Shaping a minibinder against a Solirubrobacterales DUF192 domain

A tryptophan in a loop was the most distinctive residue of this site on the DUF192 domain-containing protein from Solirubrobacterales. It shared the surface with a helix bearing proline, arginine, threonine and leucine, a strand bearing serine, valine and histidine, and a scattering of loop arginines. All structures and outcomes here were computed, so every effect on binding is a prediction.

Target sequence: MTRFCEPPARVLPGGLRVYTARTPRSRTLGLAWLPSMDPAAALHFPRCRSVHTFGMRFALDLVWLDAAGAVLRVDRDVPPRRLRSCRRARSVVEVAAGRAAAFVAAGL

Starting binder, 64 residues: DDFFFYGEAEYELAHTLLTLYFIQKLAEKEGVDFQELIDDEELFDEYYKVASKKAEEELAELAQ

Backbone model:
């Protein structure tokens, strides 16, 4: 089971699933202390401009979005124990390292 | 623990990191296995409630 029990908020072409971190637990933990992430899954943090990777066991790609959901920036292969911010962002999507391009191409 | 940020840090990120720190310290003090804690949503929420309030208090002191 992932860190959240809800169905995905979006399903994109190719079976890509976007989940939303809405609860204090999901927003606090994110993907930390999970052994791995399904390469077809993404975790979206609404109202978020900064993330950490402390407690992560794998690297992430970060897709920063503006208020309209347009991609502002992609940070690739972010290792554990890092901080990243995007001041213009209104939300961010976390995917397994190497997966950002597929999600963006599918219409993230 | 020096993971607090100056200037560029967002409040939400600082609060999250400090809350995680306090959750870990509280679990250690009470002898609760941290992995079991984060896998138990109800127990995590109980720890989060205490830890998040302490994080808010610490951040409020830093913002003076």
């Amino acid at each position: 089971m992932t860190r959240f029990c809800e169905p995905p908020a979006r399903v994109l072409p190719g079976g890509l699933r976007v989940y939303t971190a809405r609860t204090p637990r999901s927003r606090t933990l994110g993907l930390a202390w999970l052994p791995s992430m399904d390469p077809a899954a993404a975790l979206h943090f609404p109202r978020c401009r900064s993330v950490h990777t402390f407690g992560m066991r794998f690297a992430l790609d970060l897709v920063w979005l503006d208020a309209a959901g347009a991609v502002l920036r992609v940070d690739r292969d972010v290792p554990p124990r890092r901080l990243r911010s995007c001041r213009r962002a209104r939300s961010v999507v976390e995917v397994a390292a190497g997966r950002a391009a597929a999600f963006v191409a599918a219409g993230l | 623990d020096d993971f607090f940020f100056y200037g560029e840090a967002e409040y939400e990120l600082a609060h999250t990191l400090l809350t995680l720190y306090f959750i870990q310290k509280l679990a250690e003090k009470e002898g609760v296995d941290f992995q079991e804690l984060i896998d138990d949503e109800e127990l995590f929420d109980e720890y989060y409630k205490v830890a998040s309030k302490k994080a808010e208090e610490e951040l409020a002191e830093l913002a003076q």

The binder began with Leu13 and Leu17 of its first helix against the target's Ser50 to His52 strand, and Thr16 and Leu20 against Thr28. Its second helix met the target's Trp33 through Phe34 and Ile38, with Ile38 also touching Leu29 and making a backbone hydrogen bond to Arg25. Its third helix covered the target's Pro24, Arg25, Thr28 and Leu29. Every swap below was in the binder, and each candidate was built on and compared with the baseline, the best design up to that point.

The first candidate was D39N, at a second-helix aspartate that only grazed the target's Arg25. Predicted binding was essentially unchanged, and the baseline stayed. Asn39 grazed the same arginine, so the negative charge probably contributed little in this setting.

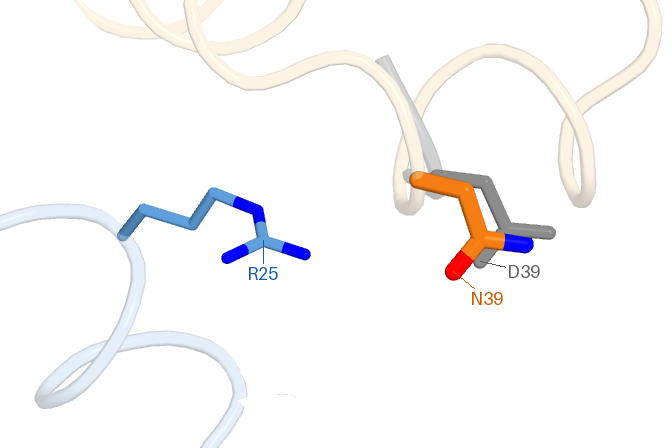
D39N beside the target's Arg25, with the old side chain gray, the new one orange and target residues blue. Only one of the repeated predictions is pictured each time, with dashes for its possible hydrogen bonds; only those that persist from model to model count as bonds in the text.

F44L replaced a third-helix phenylalanine that lay against the target's Arg25, Thr28 and Leu29. The prediction showed neither gain nor loss, and Phe44 was retained. Leu44 only brushed Arg25 and Leu29, and the binder shifted. Its Ile38 lost the hydrogen bond to Arg25 and the contact with Leu29, and its Glu41 left Arg25, while Thr16, Thr19 and Leu20 picked up the target's His52, Thr28 and Ala32, respectively. New first-helix contacts seem to have offset the losses.

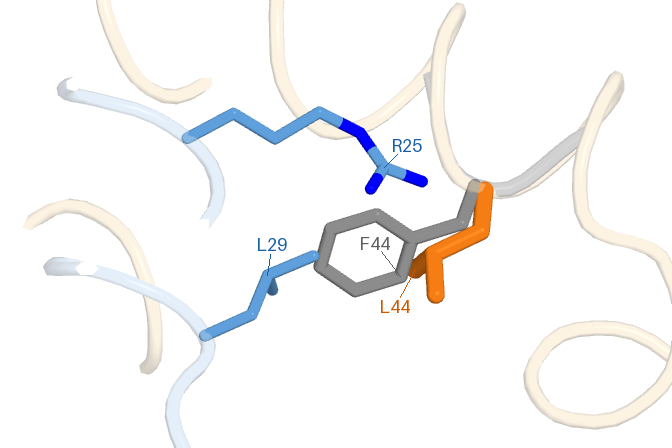
F44L with the target's Arg25 and Leu29, the old binder laid onto the new pose.

One candidate combined F5W, T16Y, E41K and Y48T. Phe5 had no consistent partner, while Thr16, Glu41 and Tyr48 rested on the target's Thr28, Arg25 and Pro24, respectively. A large predicted loss ruled it out. The binder could no longer be placed reliably. Crowding by Tyr16, repulsion between Lys41 and the target's Arg25, and less cover for Pro24 were all plausible causes, but could not be separated.

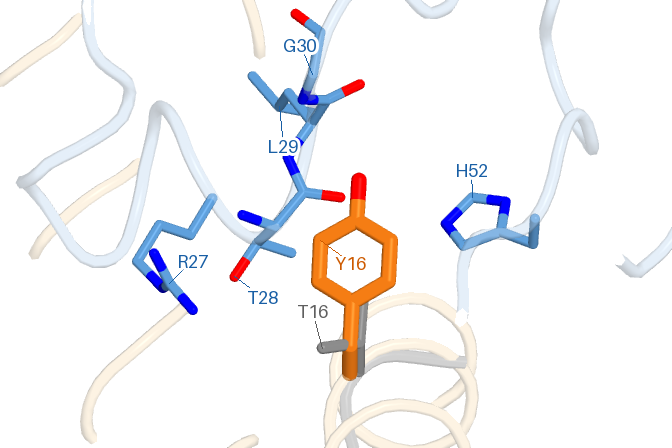
T16Y near the target's Thr28, Leu29 and His52, the variant laid onto the earlier design's pose.

L17I and F44R altered the leucine on the target's His52 and the phenylalanine on Arg25, Thr28 and Leu29. Together they brought a severe predicted loss and were dropped. No dependable arrangement of the complex emerged. Putting an arginine on a partly hydrophobic patch beside the target's own Arg25 seemed the likelier problem, though the branching of Ile17 may have contributed.

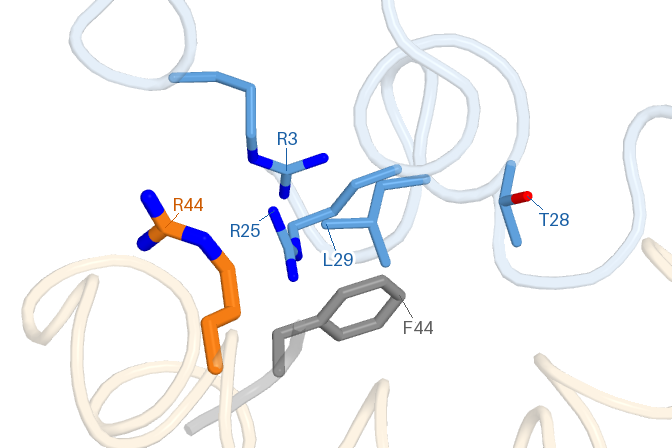
F44R with the target's Arg3, Arg25, Thr28 and Leu29.

Y6E and Q35M changed a loop tyrosine with no lasting target contact and a second-helix glutamine hydrogen-bonded to the target's Arg57. The result was a predicted gain, and both entered the baseline. Met35 gave up the hydrogen bond and settled against the target's Trp33, while Glu6 came just within reach of Arg87. A flexible, nonpolar methionine suits an indole ring, and an acid suits an arginine-rich surface, so either swap could have been responsible.

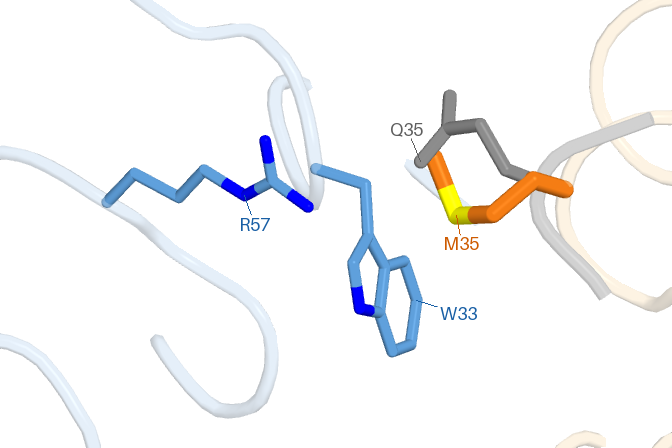
Q35M with the target's Trp33 and Arg57.

L20F put an aromatic ring in place of the first-helix leucine resting on the target's Thr28. The predicted loss was large, and the swap was discarded. The model gave no trustworthy placement for the binder, perhaps because the rigid ring was too bulky for the space beside that threonine.

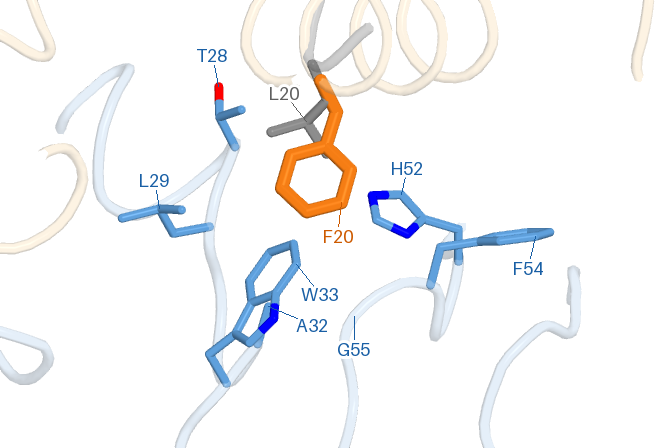
L20F among the target's Thr28, Leu29, Trp33, His52 and Phe54.

L20I exchanged the same leucine, still on the target's Thr28, for its isomer. This produced a predicted gain and became the baseline. Ile20 touched the same threonine, so the contacts alone did not explain the difference. Taken with the phenylalanine result, it suggested a shape-sensitive spot that preferred a compact, branched aliphatic side chain.

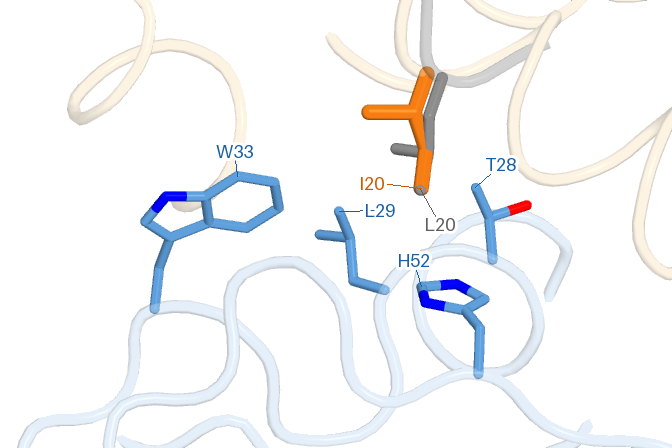
L20I with the target's Thr28, Leu29, Trp33 and His52.

E8I, E10D, L13I and Y48R came together. Glu8 had formed a salt bridge with the target's Arg49, Glu10 had skimmed Arg87, Leu13 had lain across Ser50, Val51, His52 and Leu83, and Tyr48 had covered Pro24. The candidate registered a predicted loss and was set aside. Asp10 hydrogen-bonded to the target's Ser50 and Arg48 stayed on Pro24, but Ile13 no longer reached Leu83, which Ile8 only brushed. The salt bridge vanished, as did a backbone hydrogen bond from the binder's Ala9 to Ser50. A looser hold on this strand may have been the collective cost.

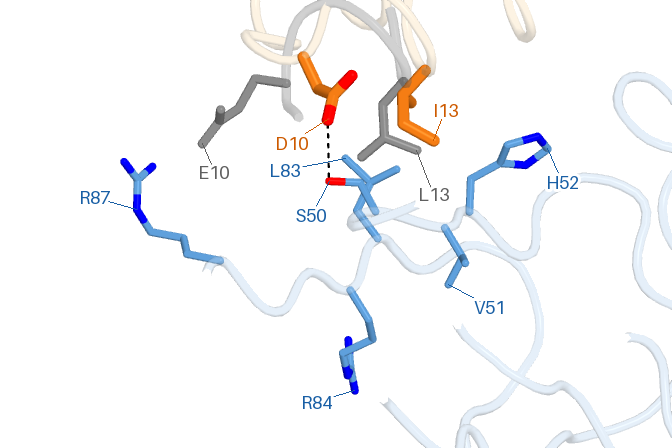
L13I and E10D with the target's Ser50, Val51, His52, Leu83 and Arg87.

L13E and T16D placed acids where Leu13 met the target's Ser50, Val51, His52 and Leu83, and where Thr16 met Thr28. A predicted loss left the baseline in place. Glu13 kept the leucine's partners and added a hydrogen bond to the His52 backbone, but Asp16 made only glancing contact with Arg27, Thr28 and His52. The binder moved, losing its Glu8 salt bridge to Arg49 and its Ala9 hydrogen bond to Ser50. Stripping water from carboxylates in this packed region probably cost more than the new bond returned.

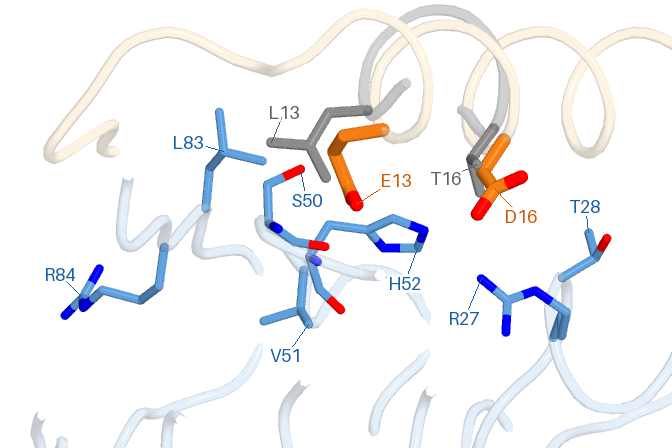
L13E and T16D with the target's Arg27, Thr28, Ser50, His52 and Leu83.

A9I and E12D both lay early in the first helix, where Ala9 bonded through its backbone to the target's Ser50 and Glu12 lightly touched that serine. The pair yielded a predicted gain and was carried forward. Ile9 kept the backbone bond and leaned on the target's Arg49 and Arg87, Asp12 had no regular contact, and the binder's Glu8 lost its salt bridge. Arginines have hydrocarbon stems that an isoleucine can cover, which made Ile9 the likelier contributor, although it was not tested alone.

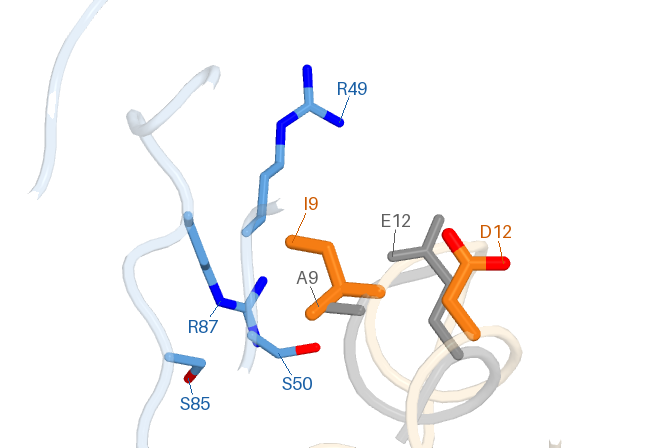
A9I and E12D with the target's Arg49, Ser50, Ser85 and Arg87.

I9D, F34Y, M35Y and D39E changed that isoleucine on the target's Arg49, Ser50 and Arg87, the phenylalanine and methionine on Trp33, and the aspartate just touching Thr2 and Arg25. This was a large predicted loss, and none was kept. Both tyrosines still met Trp33, and Glu39 gained a hydrogen bond to Thr2 and salt bridges to Arg3 and Arg25. Asp9, however, held only Arg49, losing Arg87 and the Ser50 backbone bond. Poorer packing there, or ill-suited hydroxyls near the tryptophan, may have outweighed the added charge pairs.

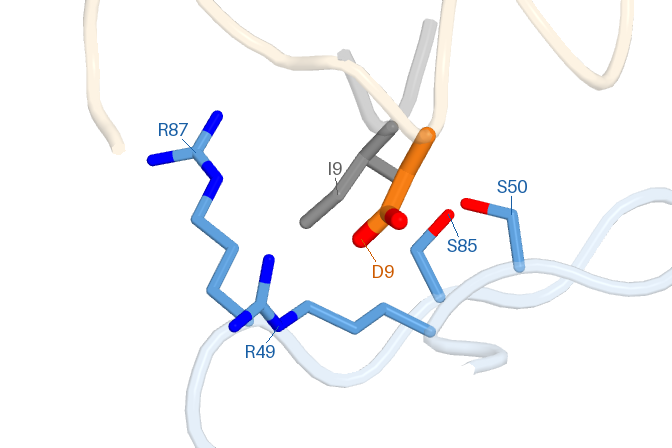
I9D with the target's Arg49, Ser50, Ser85 and Arg87.

Another candidate carried F3K, E8T, H15F and D45N. Phe3 had rested on the target's Leu83, Glu8 and His15 had no stable partners, and Asp45 had grazed Pro24 and Arg25. A predicted gain made this the baseline. The new side chains touched little: Lys3 and Phe15 made no steady contact, Thr8 brushed the target's Arg49, and Asn45 behaved like the aspartate. Elsewhere, the binder's Gly7 gained a backbone hydrogen bond to Arg49, Ile9 reached Ser85, and Glu41 formed a salt bridge with Arg25. The benefit looked indirect, possibly a better-seated N-terminal loop, and could not be assigned to one swap.

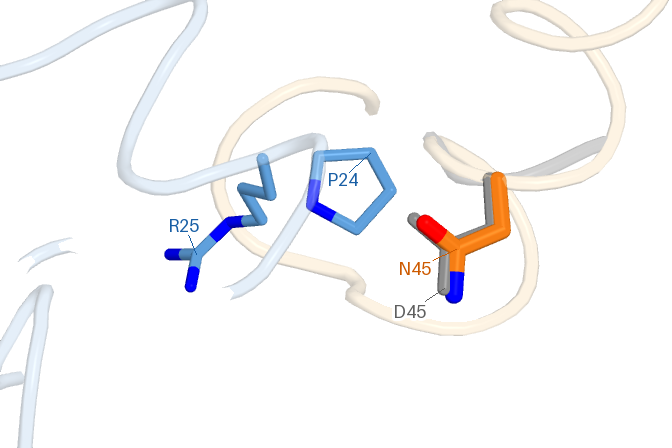
D45N with the target's Pro24 and Arg25.

K54M replaced a third-helix lysine that made no sustained contact with the target. It left predicted binding about level and was not adopted. Met54 was equally detached, as expected for a position outside the interface.

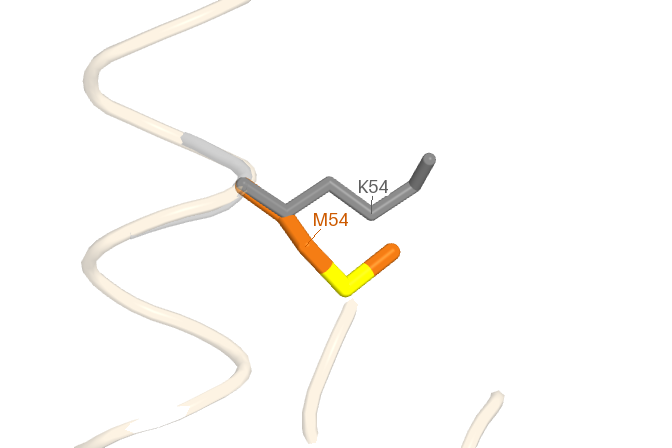
K54M, with no target residue close enough to be drawn.

F44V returned to the phenylalanine over the target's Arg25, Thr28 and Leu29. A heavy predicted loss followed, so Phe44 remained. No convincing bound position was found. Leucine had been tolerated in an earlier background, so an aromatic ring was apparently not essential. Valine was probably too short to span the patch, and it is also less comfortable in a helix.

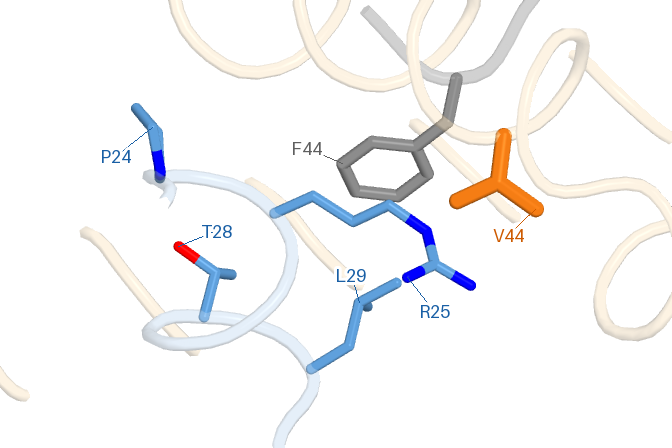
F44V with the target's Pro24, Arg25, Thr28 and Leu29.

E41Y changed the glutamate that both lay along the target's Arg25 and formed a salt bridge with it. The swap was a predicted loss and went no further. Tyr41 still lay against the arginine but could not pair with its charge, suggesting that the ionic interaction mattered here.

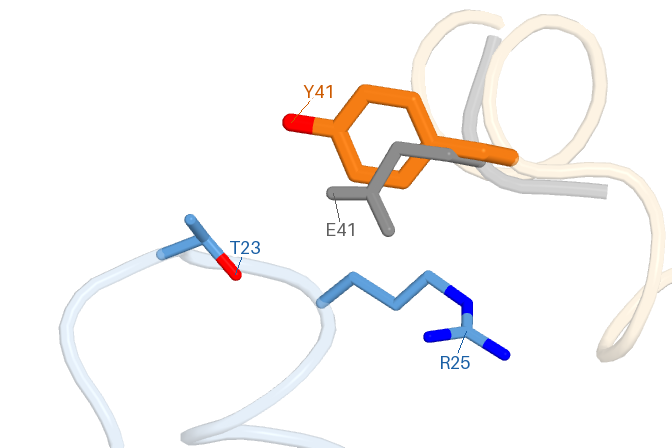
E41Y with the target's Thr23 and Arg25.

Q24K involved a first-helix glutamine at the fringe of the target's Trp33. No appreciable predicted gain or loss resulted, and the glutamine stayed. Lys24 made fuller contact with the tryptophan, but any benefit may have been offset by bringing positive charge toward an arginine-rich site.

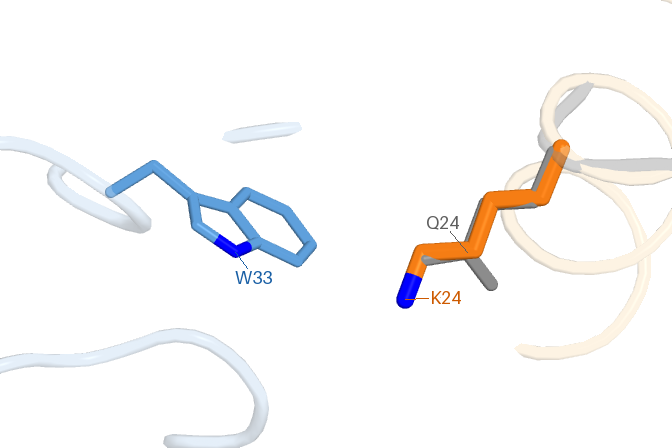
Q24K with the target's Trp33.

E36A and D39N removed acids from the second helix, where Glu36 had no persistent partner and Asp39 now touched the target's Met1. The predicted effect was neutral, and the baseline stood. Ala36 remained unengaged, while Asn39 left Met1 and only skimmed Arg3 and Arg25. As before, charge at binder position 39 seemed dispensable.

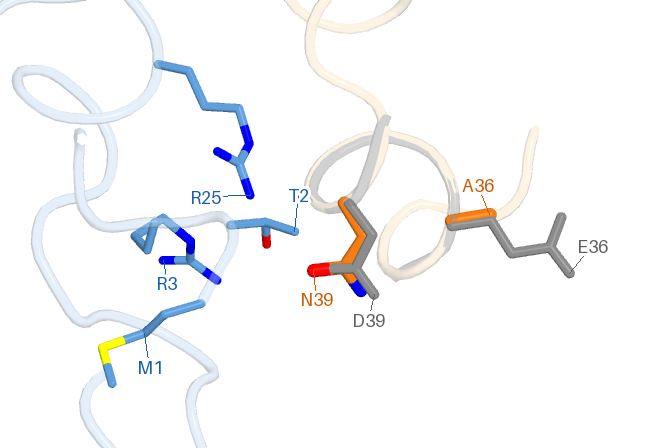
D39N and E36A with the target's Met1, Thr2, Arg3 and Arg25.

The best design was therefore the baseline reached with F3K, E8T, H15F and D45N, which also carried Y6E, Q35M, L20I, A9I and E12D. It showed a large predicted gain over the start, with a confidently modelled interface.

Final binder: DDKFFEGTIEYDLAFTLLTIYFIQKLAEKEGVDFMELIDDEELFNEYYKVASKKAEEELAELAQ

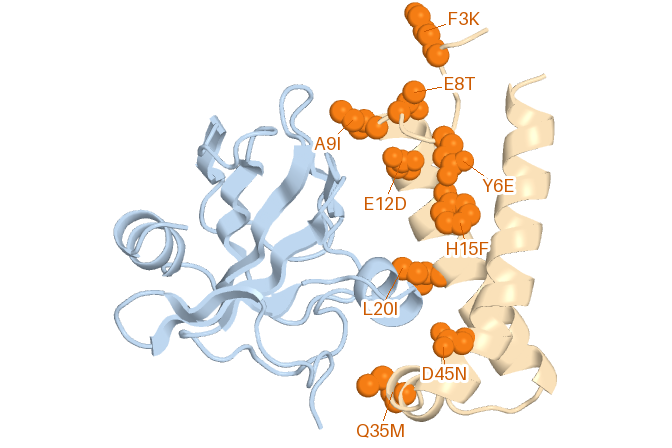
The whole final complex, with the target pale blue, the binder pale orange and side chains that differ from the start as orange spheres.

For this target, the predictions favored a hydrophobic binder face with selectively placed acids. The clearest preferences were isoleucine at binder position 20 against the target's Thr28, a large hydrophobic residue at 44 over Arg25, Thr28 and Leu29, and glutamate at 41 to pair with Arg25. Less directly supported were the binder's Phe34, Met35 and Ile38 around Trp33, Leu13 and Leu17 on Ser50 and His52, and Tyr48 on Pro24. The binder's Ile9 against Arg49, Ser85 and Arg87 belonged in the same group, flanked by Gly7 bonding through its backbone to Arg49 and Glu10 pairing with Arg87.

The predictions argued against phenylalanine at binder position 20, valine at 44 and tyrosine at 41. From combined swaps, they also cautioned against acids at 9, 13 and 16 and positive charges at 41 and 44. Despite the target's many arginines, they favored preserving close nonpolar packing over simply adding negative charge.